Researcher: The target is the GrdX protein from Synergistales: MKVISNNPLVIEKMENTFFVEGTPLDVLLEVRKHLGSGDRLVSMPLPANQRLFMNPYRSIVVDEHSAGLSMKSMQLLENAIERFRMQAFNRSSDAEKDFALMDLEQVLTVLKAM

The starting antibody Fv, numbered sequentially along each chain: VH: EVKLLESGPGLVQPSQTLSLTCTVSGFSLTKYRISWVRQPPGKGLEWIAAIGPGGWEEYNSALKSRLSINRDTSKSQVFLKMNSLQTEDTAIYFCTRRFNPDEKSYWGPGTMVTVSS VL: DIQMTQSPPSLSASLGDKVTITCQASQDVYNLLAWYQQKPGKAPRQLIRYASKLDLGTPSRFSGSGSGRDFSFSISNVASEDIASYYCLQYFSGSTFGAGTKLEIK

Modelled complex:
Amino acid sequence: MKVISNNPLVIEKMENTFFVEGTPLDVLLEVRKHLGSGDRLVSMPLPANQRLFMNPYRSIVVDEHSAGLSMKSMQLLENAIERFRMQAFNRSSDAEKDFALMDLEQVLTVLKAM
Amino acid sequence: EVKLLESGPGLVQPSQTLSLTCTVSGFSLTKYRISWVRQPPGKGLEWIAAIGPGGWEEYNSALKSRLSINRDTSKSQVFLKMNSLQTEDTAIYFCTRRFNPDEKSYWGPGTMVTVSS
Amino acid sequence: DIQMTQSPPSLSASLGDKVTITCQASQDVYNLLAWYQQKPGKAPRQLIRYASKLDLGTPSRFSGSGSGRDFSFSISNVASEDIASYYCLQYFSGSTFGAGTKLEIK
Repeated sequence: MKVISNNPLVIEKMENTFFVEGTPLDVLLEVRKHLGSGDRLVSMPLPANQRLFMNPYRSIVVDEHSAGLSMKSMQLLENAIERFRMQAFNRSSDAEKDFALMDLEQVLTVLKAM
Repeated sequence: EVKLLESGPGLVQPSQTLSLTCTVSGFSLTKYRISWVRQPPGKGLEWIAAIGPGGWEEYNSALKSRLSINRDTSKSQVFLKMNSLQTEDTAIYFCTRRFNPDEKSYWGPGTMVTVSS
Repeated sequence: DIQMTQSPPSLSASLGDKVTITCQASQDVYNLLAWYQQKPGKAPRQLIRYASKLDLGTPSRFSGSGSGRDFSFSISNVASEDIASYYCLQYFSGSTFGAGTKLEIK
């Protein structure tokens, strides 16, 4: 498993991460490159709730052991990219740590369910 | 080689402000979390504060109103200030670098702070 | 803050015994829990990360288990060099040490 993320808490606390500078959209665009090399989505690229969708931090779990291109993963990702192109994100410095922790929790929940 | 070294005043009086410095070498403060941990004589470890690679701060909530952490990345130094000292703040104060994946944690030797009239 | 309740506060063991120390968190910390050893007069040393992953250089007789709120740390085949205090640390949100367990060898 690999975690593609712009979240400094995820990079600090988790193994096998790929850091992306930028916005959640930049993370999804990087995930697209990894899916193009044969990785498969484990996380849903659209968040389960509005608070995660508005979060300036986004982490996506992928499976590195997939052989070949996953069309289902690509379709899910392209839909998420379109949604994120239209989205404004929260940028409050007072809330940045809370947002980073919230994103870390969703990664931990995904990995726990496996 | 990774090293951390604490420096501080040794003896201070109640109500004064403690100023501690952690000087690091062998790594960049922009890449690692530095924490302060204290240990009163004969007692357990207590986490106090940390500053992460991005510069965001965390504090032990019981002490937060008296604490300030900051850093100078160009001088490889992390600073801790604690206001309104009391005798129960007497402890060894350590700075430590949190592990990152594939890397171990590192600790300084600690510096003793005695709060006494 | 997240509270960590560590027990027992002290243990007395014979060489070769197995001992177990527990920590309980006041809320879910997932697997973001470490175990530390501190010998008298020295800085602490991390033995275990991610609840169960041995750090490089940690003898295999040390083990950790658990997730969520309940965690265990065990020493199999206790040796004289294991005389120390042991602490859990949650590092999910801020950090919190347990109160510690002092291990003595008979």

Modeller: All structures and binding effects here are computed, and none has been tested experimentally.

Researcher: The first step combines heavy-chain H:E57→L and H:R98→G with light-chain L:Y30→N. H:E57 makes a backbone hydrogen bond to target K97, H:R98 pairs with target E12 near K13, and L:Y30 hydrogen-bonds to target E105 and lies against L108. What happens?

Modeller: This is a far poorer predicted binder, so the starting design remains the template. No reliable binding arrangement emerges, leaving the individual effects unclear.

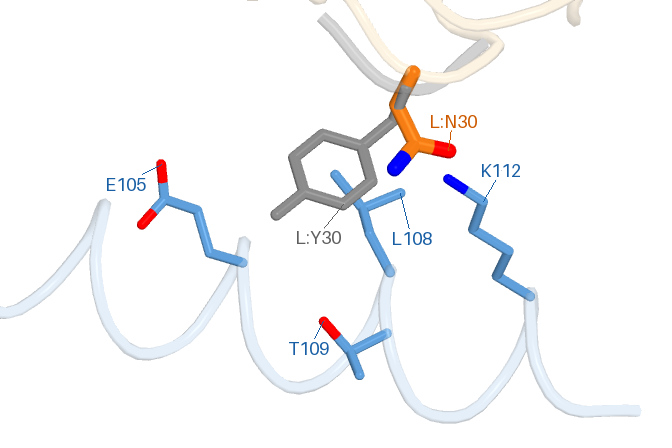
L:Y30→N beside target E105, L108, T109 and K112, with the old side chain gray, the new orange and the target blue. These views use one predicted model apiece and draw its polar contacts as dashes; a bond that most other predictions lack is treated as absent in the text.

Researcher: What about L:F92→H in CDR-L3, where phenylalanine rests on the target's helical L101, L104, E105 and L108?

Modeller: Predicted binding is about level, and the template stays. Histidine hydrogen-bonds to E105 and L:Y30 reaches K112, perhaps offsetting the lost leucine contacts.

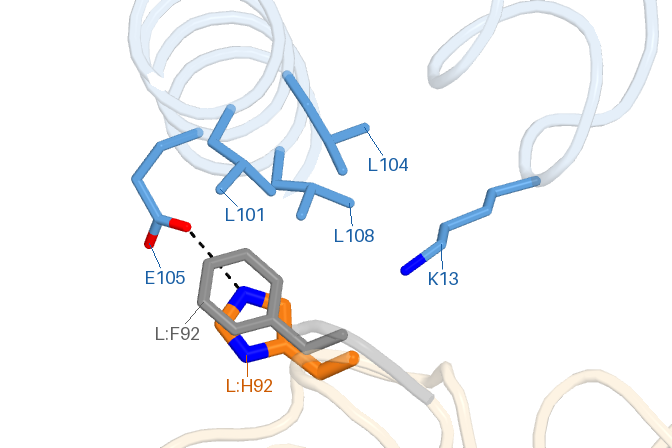
L:F92→H with target L101, L104, E105 and L108.

Researcher: And H:E57→H alone, at the CDR-H2 position whose backbone bonds to K97?

Modeller: It is expected to hurt, and is dropped. Histidine only grazes K97. The lost bond involved the backbone, so the side chain may act indirectly, through loop position.

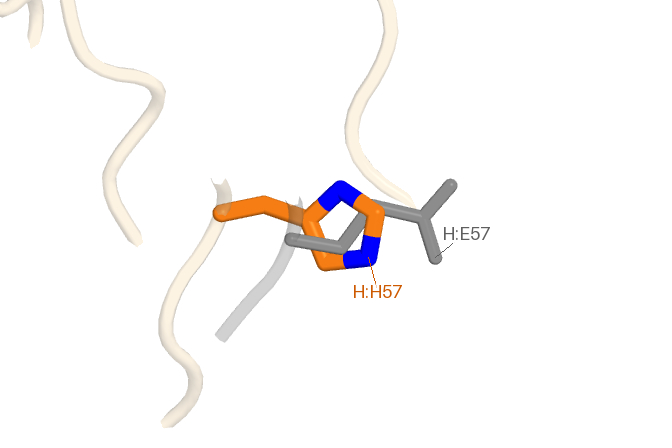
H:E57→H, with no target residue close enough to draw.

Researcher: Next is L:S93→D in CDR-L3. Serine just brushes L101.

Modeller: It outperforms in silico and becomes the template. Aspartate forms a salt bridge with K97 and settles against L101. A short acidic side chain apparently suits this spot beside a lysine.

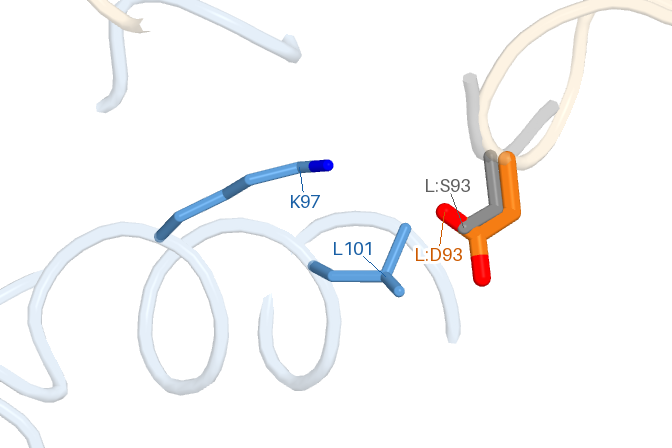
L:S93→D with target K97 and L101.

Researcher: What if L:D93→P replaces that aspartate, now touching K97 and L101?

Modeller: That is expected to hurt badly, so aspartate stays. Proline has no lasting target contact, and L:Y30 loses E105, although H:E57 bonds to K97. Besides removing the charge, proline's rigid backbone may distort the loop.

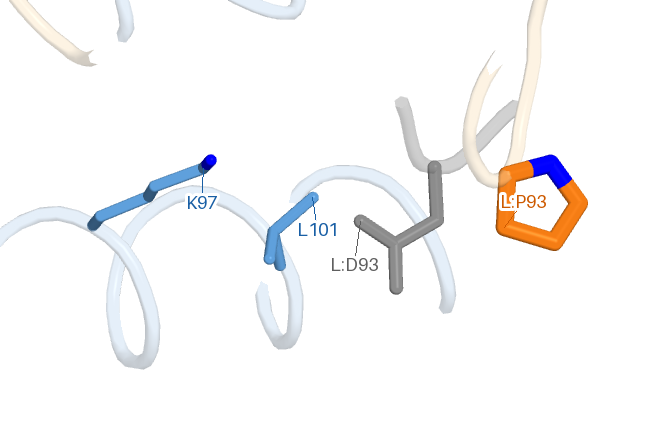
L:D93→P with target K97 and L101.

Researcher: Consider H:R98→S, L:Y30→W and L:F92→G. The old residues hold E12, E105 and L108, and the three leucines, respectively.

Modeller: The trio underperforms heavily in silico and is discarded. Serine loses E12, tryptophan keeps the packing without the hydrogen bond, and glycine leaves the leucines uncovered. The missing phenylalanine ring is a plausible cause, though it isn't isolated.

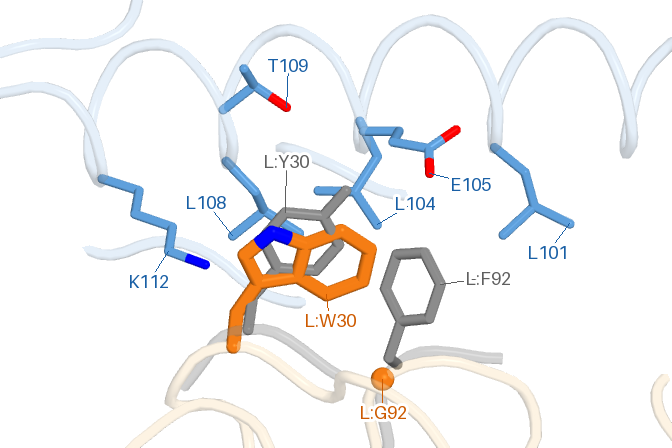
L:Y30→W and L:F92→G with target L101, L104, E105 and L108.

Researcher: H:R98→S recurs, again replacing E12's partner, with H:P53→L and H:W56→F in CDR-H2. Proline skims E12, while tryptophan sits among target P8, L9, Y57, E96, K97 and A100.

Modeller: This is a better predicted binder, and all three enter the template. Leucine lies against P8, I11 and E12, with a backbone hydrogen bond to E12. Phenylalanine keeps tryptophan's neighbours, while serine makes no stable contact. The added nonpolar packing may explain the gain, and the H:R98 salt bridge appears dispensable here.

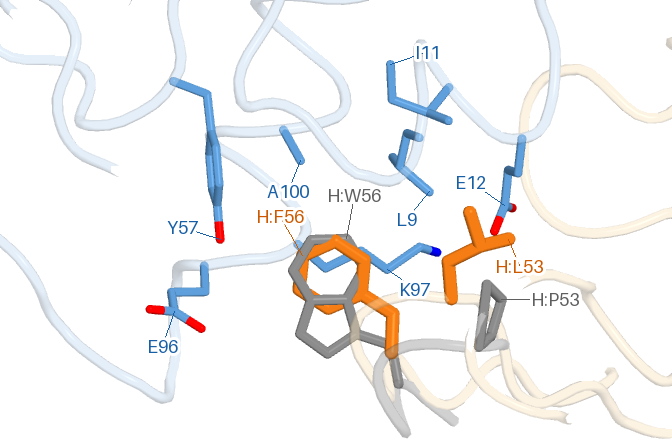
H:W56→F and H:P53→L with target L9, I11, E12, Y57 and K97.

Researcher: Suppose H:L53→P and H:F56→W reverse two of those, alongside L:D93→L. These positions touch the P8–E12 stretch, the L9 and Y57 patch, and K97 and L101.

Modeller: The combination is expected to hurt, and the template stands. Proline retains only E12, tryptophan misses P8, and both L:93 and H:E58 lose salt bridges to K97. New polar contacts elsewhere, including H:R33 with E12, apparently cannot compensate.

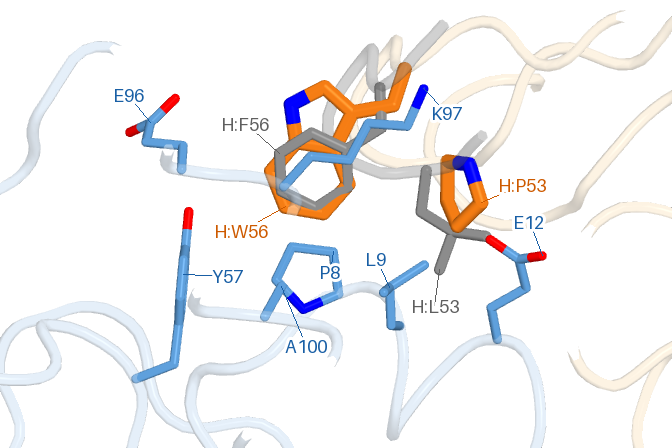
H:F56→W and H:L53→P with target P8, L9, E12 and Y57.

Researcher: How about H:L53→A, L:Y30→R and L:D93→V, at the contacts with P8, I11 and E12, with E105 and L108, and with K97?

Modeller: They give a much poorer predicted binder and aren't kept. Alanine preserves the backbone bond but seems too short to pack. Arginine hardly reaches E105 despite its opposite charge, and valine loses contact. Three sites weaken together, so blame can't be divided.

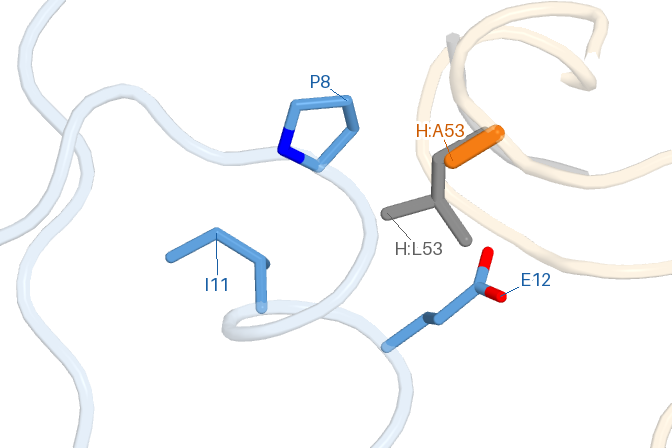
H:L53→A with target P8, I11 and E12.

Researcher: Then H:R33→I, in CDR-H1? Arginine leans on E12, close to the like-charged K13.

Modeller: It underperforms in silico, so arginine remains. Isoleucine still touches E12, but L:D28 loses its salt bridge to K112. Positive charge near E12 may be worth the repulsion from K13, though the contacts don't settle this.

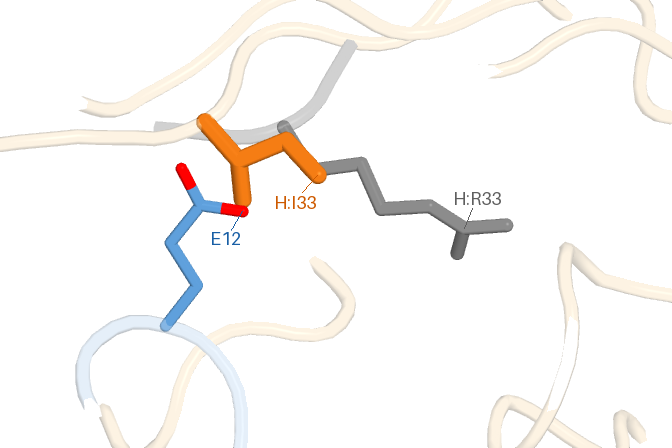
H:R33→I with target E12.

Researcher: Take H:G54→S, L:L32→I and L:K53→R. Glycine grazes P8, leucine touches K13 and L108, and lysine pairs with target E15.

Modeller: Together they are expected to hurt, and are set aside. Serine gains packing on P8 and arginine keeps the salt bridge, while isoleucine loses K13. Its different branching may fit less well, but these small shifts explain little.

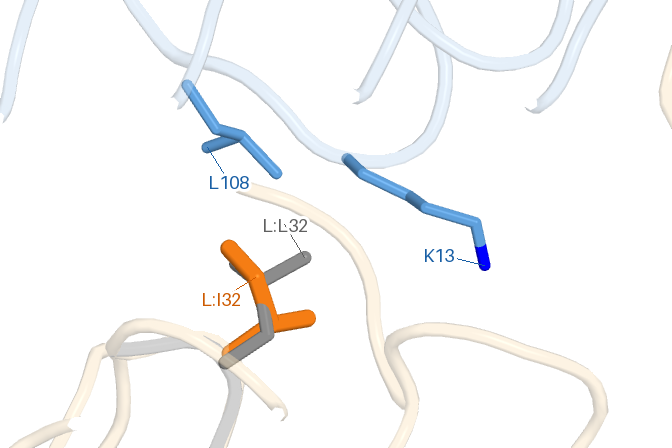
L:L32→I with target K13 and L108.

Researcher: What of H:L53→F, H:F56→Y and L:Y30→M? The old residues cover P8, I11 and E12, the patch around L9 and Y57, and E105 and L108.

Modeller: This design underperforms by a wide margin in silico, leaving the template unchanged. Phenylalanine reaches target F19, but tyrosine keeps only L9 and methionine lacks the E105 hydrogen bond. The larger ring at H:53 or the added hydroxyl at H:56 may displace the loop.

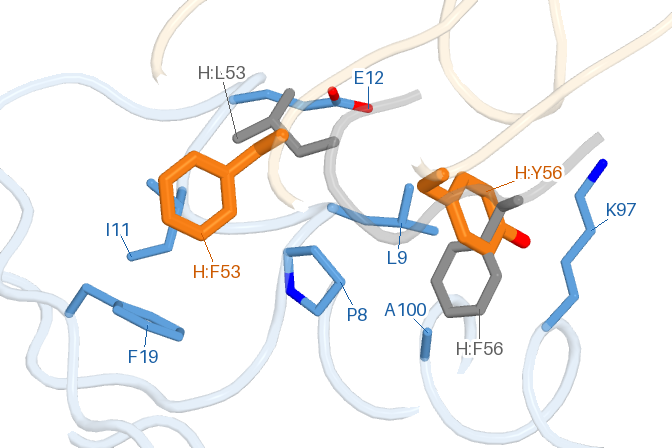
H:L53→F and H:F56→Y with target P8, L9, I11 and F19.

Researcher: Now H:E57→K, H:N100→G in CDR-H3, and L:Y91→F in CDR-L3. H:E57 has no persistent contact in this template, asparagine skims E12, and tyrosine hydrogen-bonds to K13 through the backbone.

Modeller: These are expected to help, and form the new template. Phenylalanine keeps that bond and also rests on K13. Lysine stays off the target, and glycine only brushes E12 and K13. Elsewhere H:L53 reaches F19, and H:E58 gains L9 and a salt bridge to K13. The loops probably seat more closely, though no single substitution can be credited.

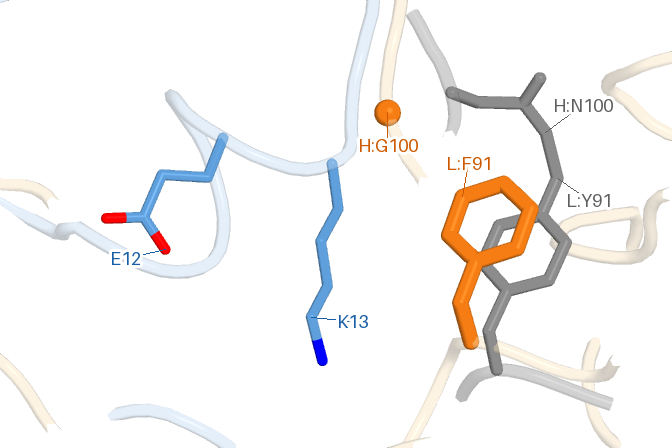
L:Y91→F and H:N100→G with target E12 and K13.

Researcher: Next come H:R33→K, H:E58→I and L:F92→R. Arginine touches E12, glutamate bridges K13 and K97, and phenylalanine covers the leucines and E105.

Modeller: The result is a far poorer predicted binder, and isn't adopted. Lysine mimics the old arginine's contacts, but isoleucine forfeits both bridges. L:R92 pairs with E105 and abandons the leucines. One new ion pair seems inadequate to replace two plus a hydrophobic contact.

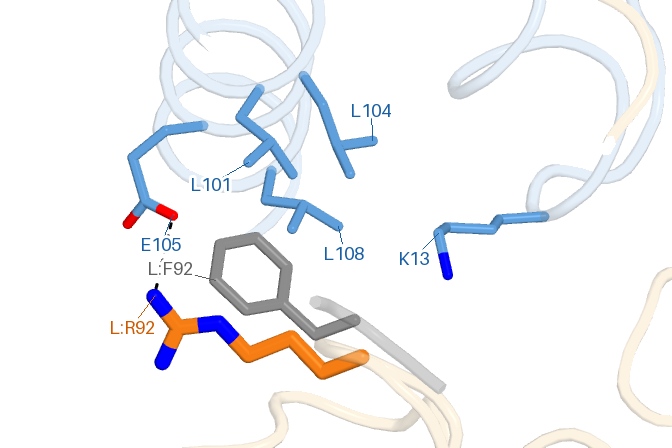
L:F92→R with target L101, L104, E105 and L108.

Researcher: And H:F56→E, H:G100→A and L:G94→P? The ring fills the L9 and Y57 patch, while both glycines lightly touch K13.

Modeller: They are expected to hurt greatly, so the template holds. Glutamate loses the ring's packing and sits near E12, an acid facing an acid. Alanine and proline make no lasting contact, and H:E58 lets go of K13. Charge probably suits this patch poorly, and lost glycine flexibility may contribute.

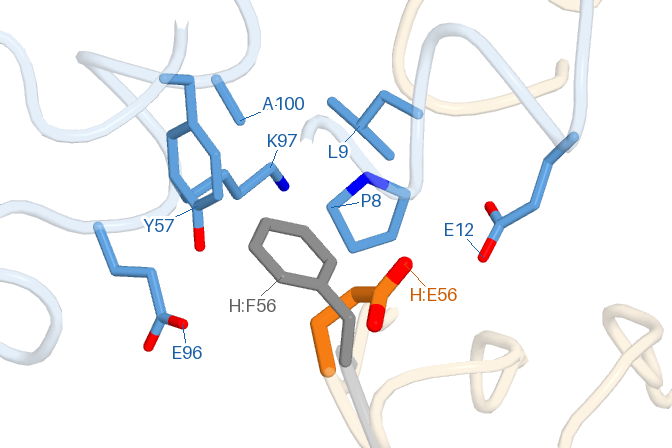
H:F56→E with target L9, E12, Y57 and K97.

Researcher: What about H:G52→L, the framework substitution L:R49→H, and L:D93→A? Glycine grazes E12, arginine grazes E15, and aspartate holds K97 and L101.

Modeller: The set underperforms severely in silico and is dropped. Leucine gains L9 and E12, but histidine loses contact, and neither alanine nor H:E58 holds K97. Leaving K97 without its acidic partners is a likely cost, and the leucine may crowd H:E58.

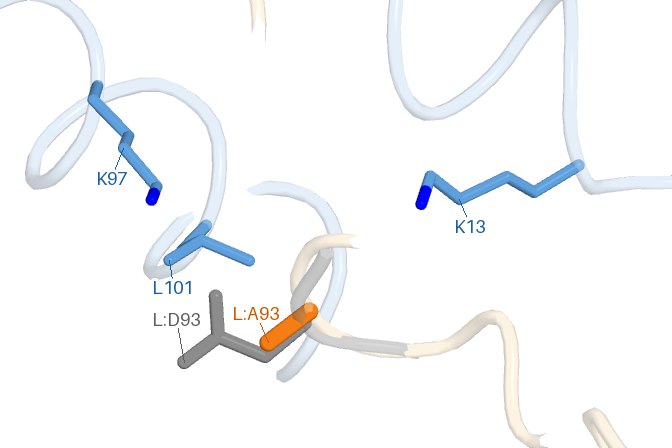
L:D93→A with target K13, K97 and L101.

Researcher: Consider L:Y30→R, L:Y50→R and L:F92→L. These rings touch E105, L108 and K112; K13 and E15; and the leucine patch.

Modeller: This is a much poorer predicted binder, so the rings stay. L:R30 and L:R49 gain salt bridges to E105 and E15. However, L:R50 loses the hydrogen bond to K13's backbone, and L:L92 packs only against L104. Broad aromatic contact appears more valuable here than the new ion pairs.

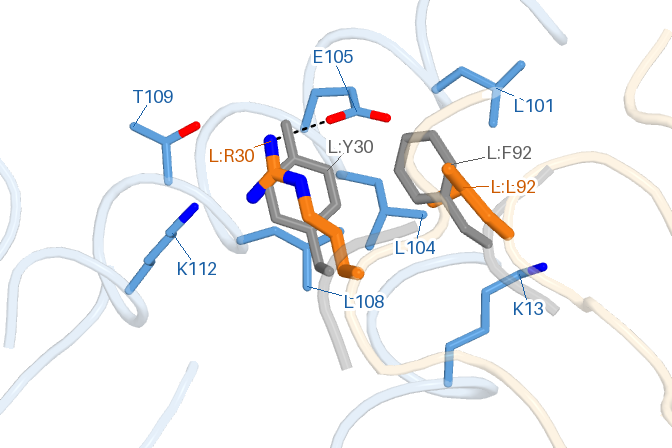
L:F92→L and L:Y30→R with target L104, E105, L108 and K112.

Researcher: And H:L53→Q, H:G100→A and L:F91→L? Leucine spans P8, I11, E12 and F19, glycine skims E12 and K13, and phenylalanine lies on K13.

Modeller: They are expected to hurt and aren't kept. Both backbone bonds survive, but glutamine loses P8 and F19, L:L91 stops packing on K13, and alanine only grazes E12. H:E58 also loses L9 and K13. Reduced nonpolar contact is a plausible explanation.

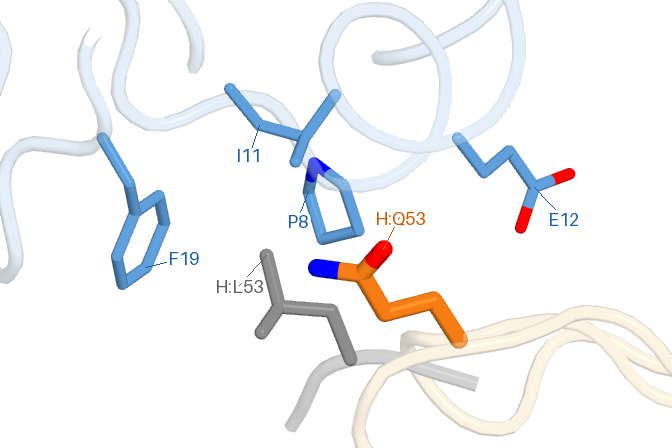
H:L53→Q with target P8, I11, E12 and F19.

Researcher: Which design is best overall?

Modeller: The current template, a far better predicted binder than the start, with a confidently modelled interface. It carries H:P53→L, H:W56→F, H:E57→K, H:R98→S, H:N100→G, L:Y91→F and L:S93→D: VH: EVKLLESGPGLVQPSQTLSLTCTVSGFSLTKYRISWVRQPPGKGLEWIAAIGLGGFKEYNSALKSRLSINRDTSKSQVFLKMNSLQTEDTAIYFCTRSFGPDEKSYWGPGTMVTVSS VL: DIQMTQSPPSLSASLGDKVTITCQASQDVYNLLAWYQQKPGKAPRQLIRYASKLDLGTPSRFSGSGSGRDFSFSISNVASEDIASYYCLQFFDGSTFGAGTKLEIK

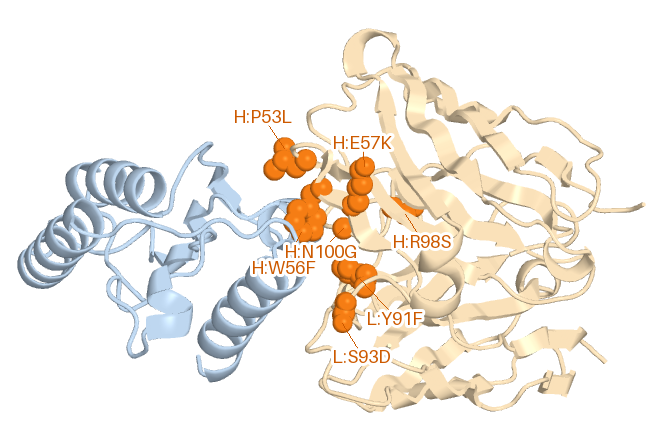
The final complex, with the target pale blue, the binder pale orange and the changed side chains as orange spheres.

Researcher: What does this target want from a binder?

Modeller: The predictions favor nonpolar side chains on its helices: leucine at H:53 against P8, I11 and nearby F19, and phenylalanine at H:56 by L9 and Y57. Phenylalanines also suit L:91 on K13 and L:92 on the leucines, though histidine was tolerated at L:92 earlier. Tyrosines at L:30 and L:50 combine packing with hydrogen bonds to E105 and K13.

Around these, they favor acids facing the target's lysines: L:D93 at K97, H:E58 at K13 and K97, and L:D28 at K112. H:R33 sits by E12, and L:K53 pairs with E15. Single substitutions support L:D93 and H:R33 most directly; the other preferences rest largely on combinations and modelled contacts. The predictions argue against proline or other uncharged residues at L:93, shrinking H:53, and trading the interface rings for charges, even where a new salt bridge forms.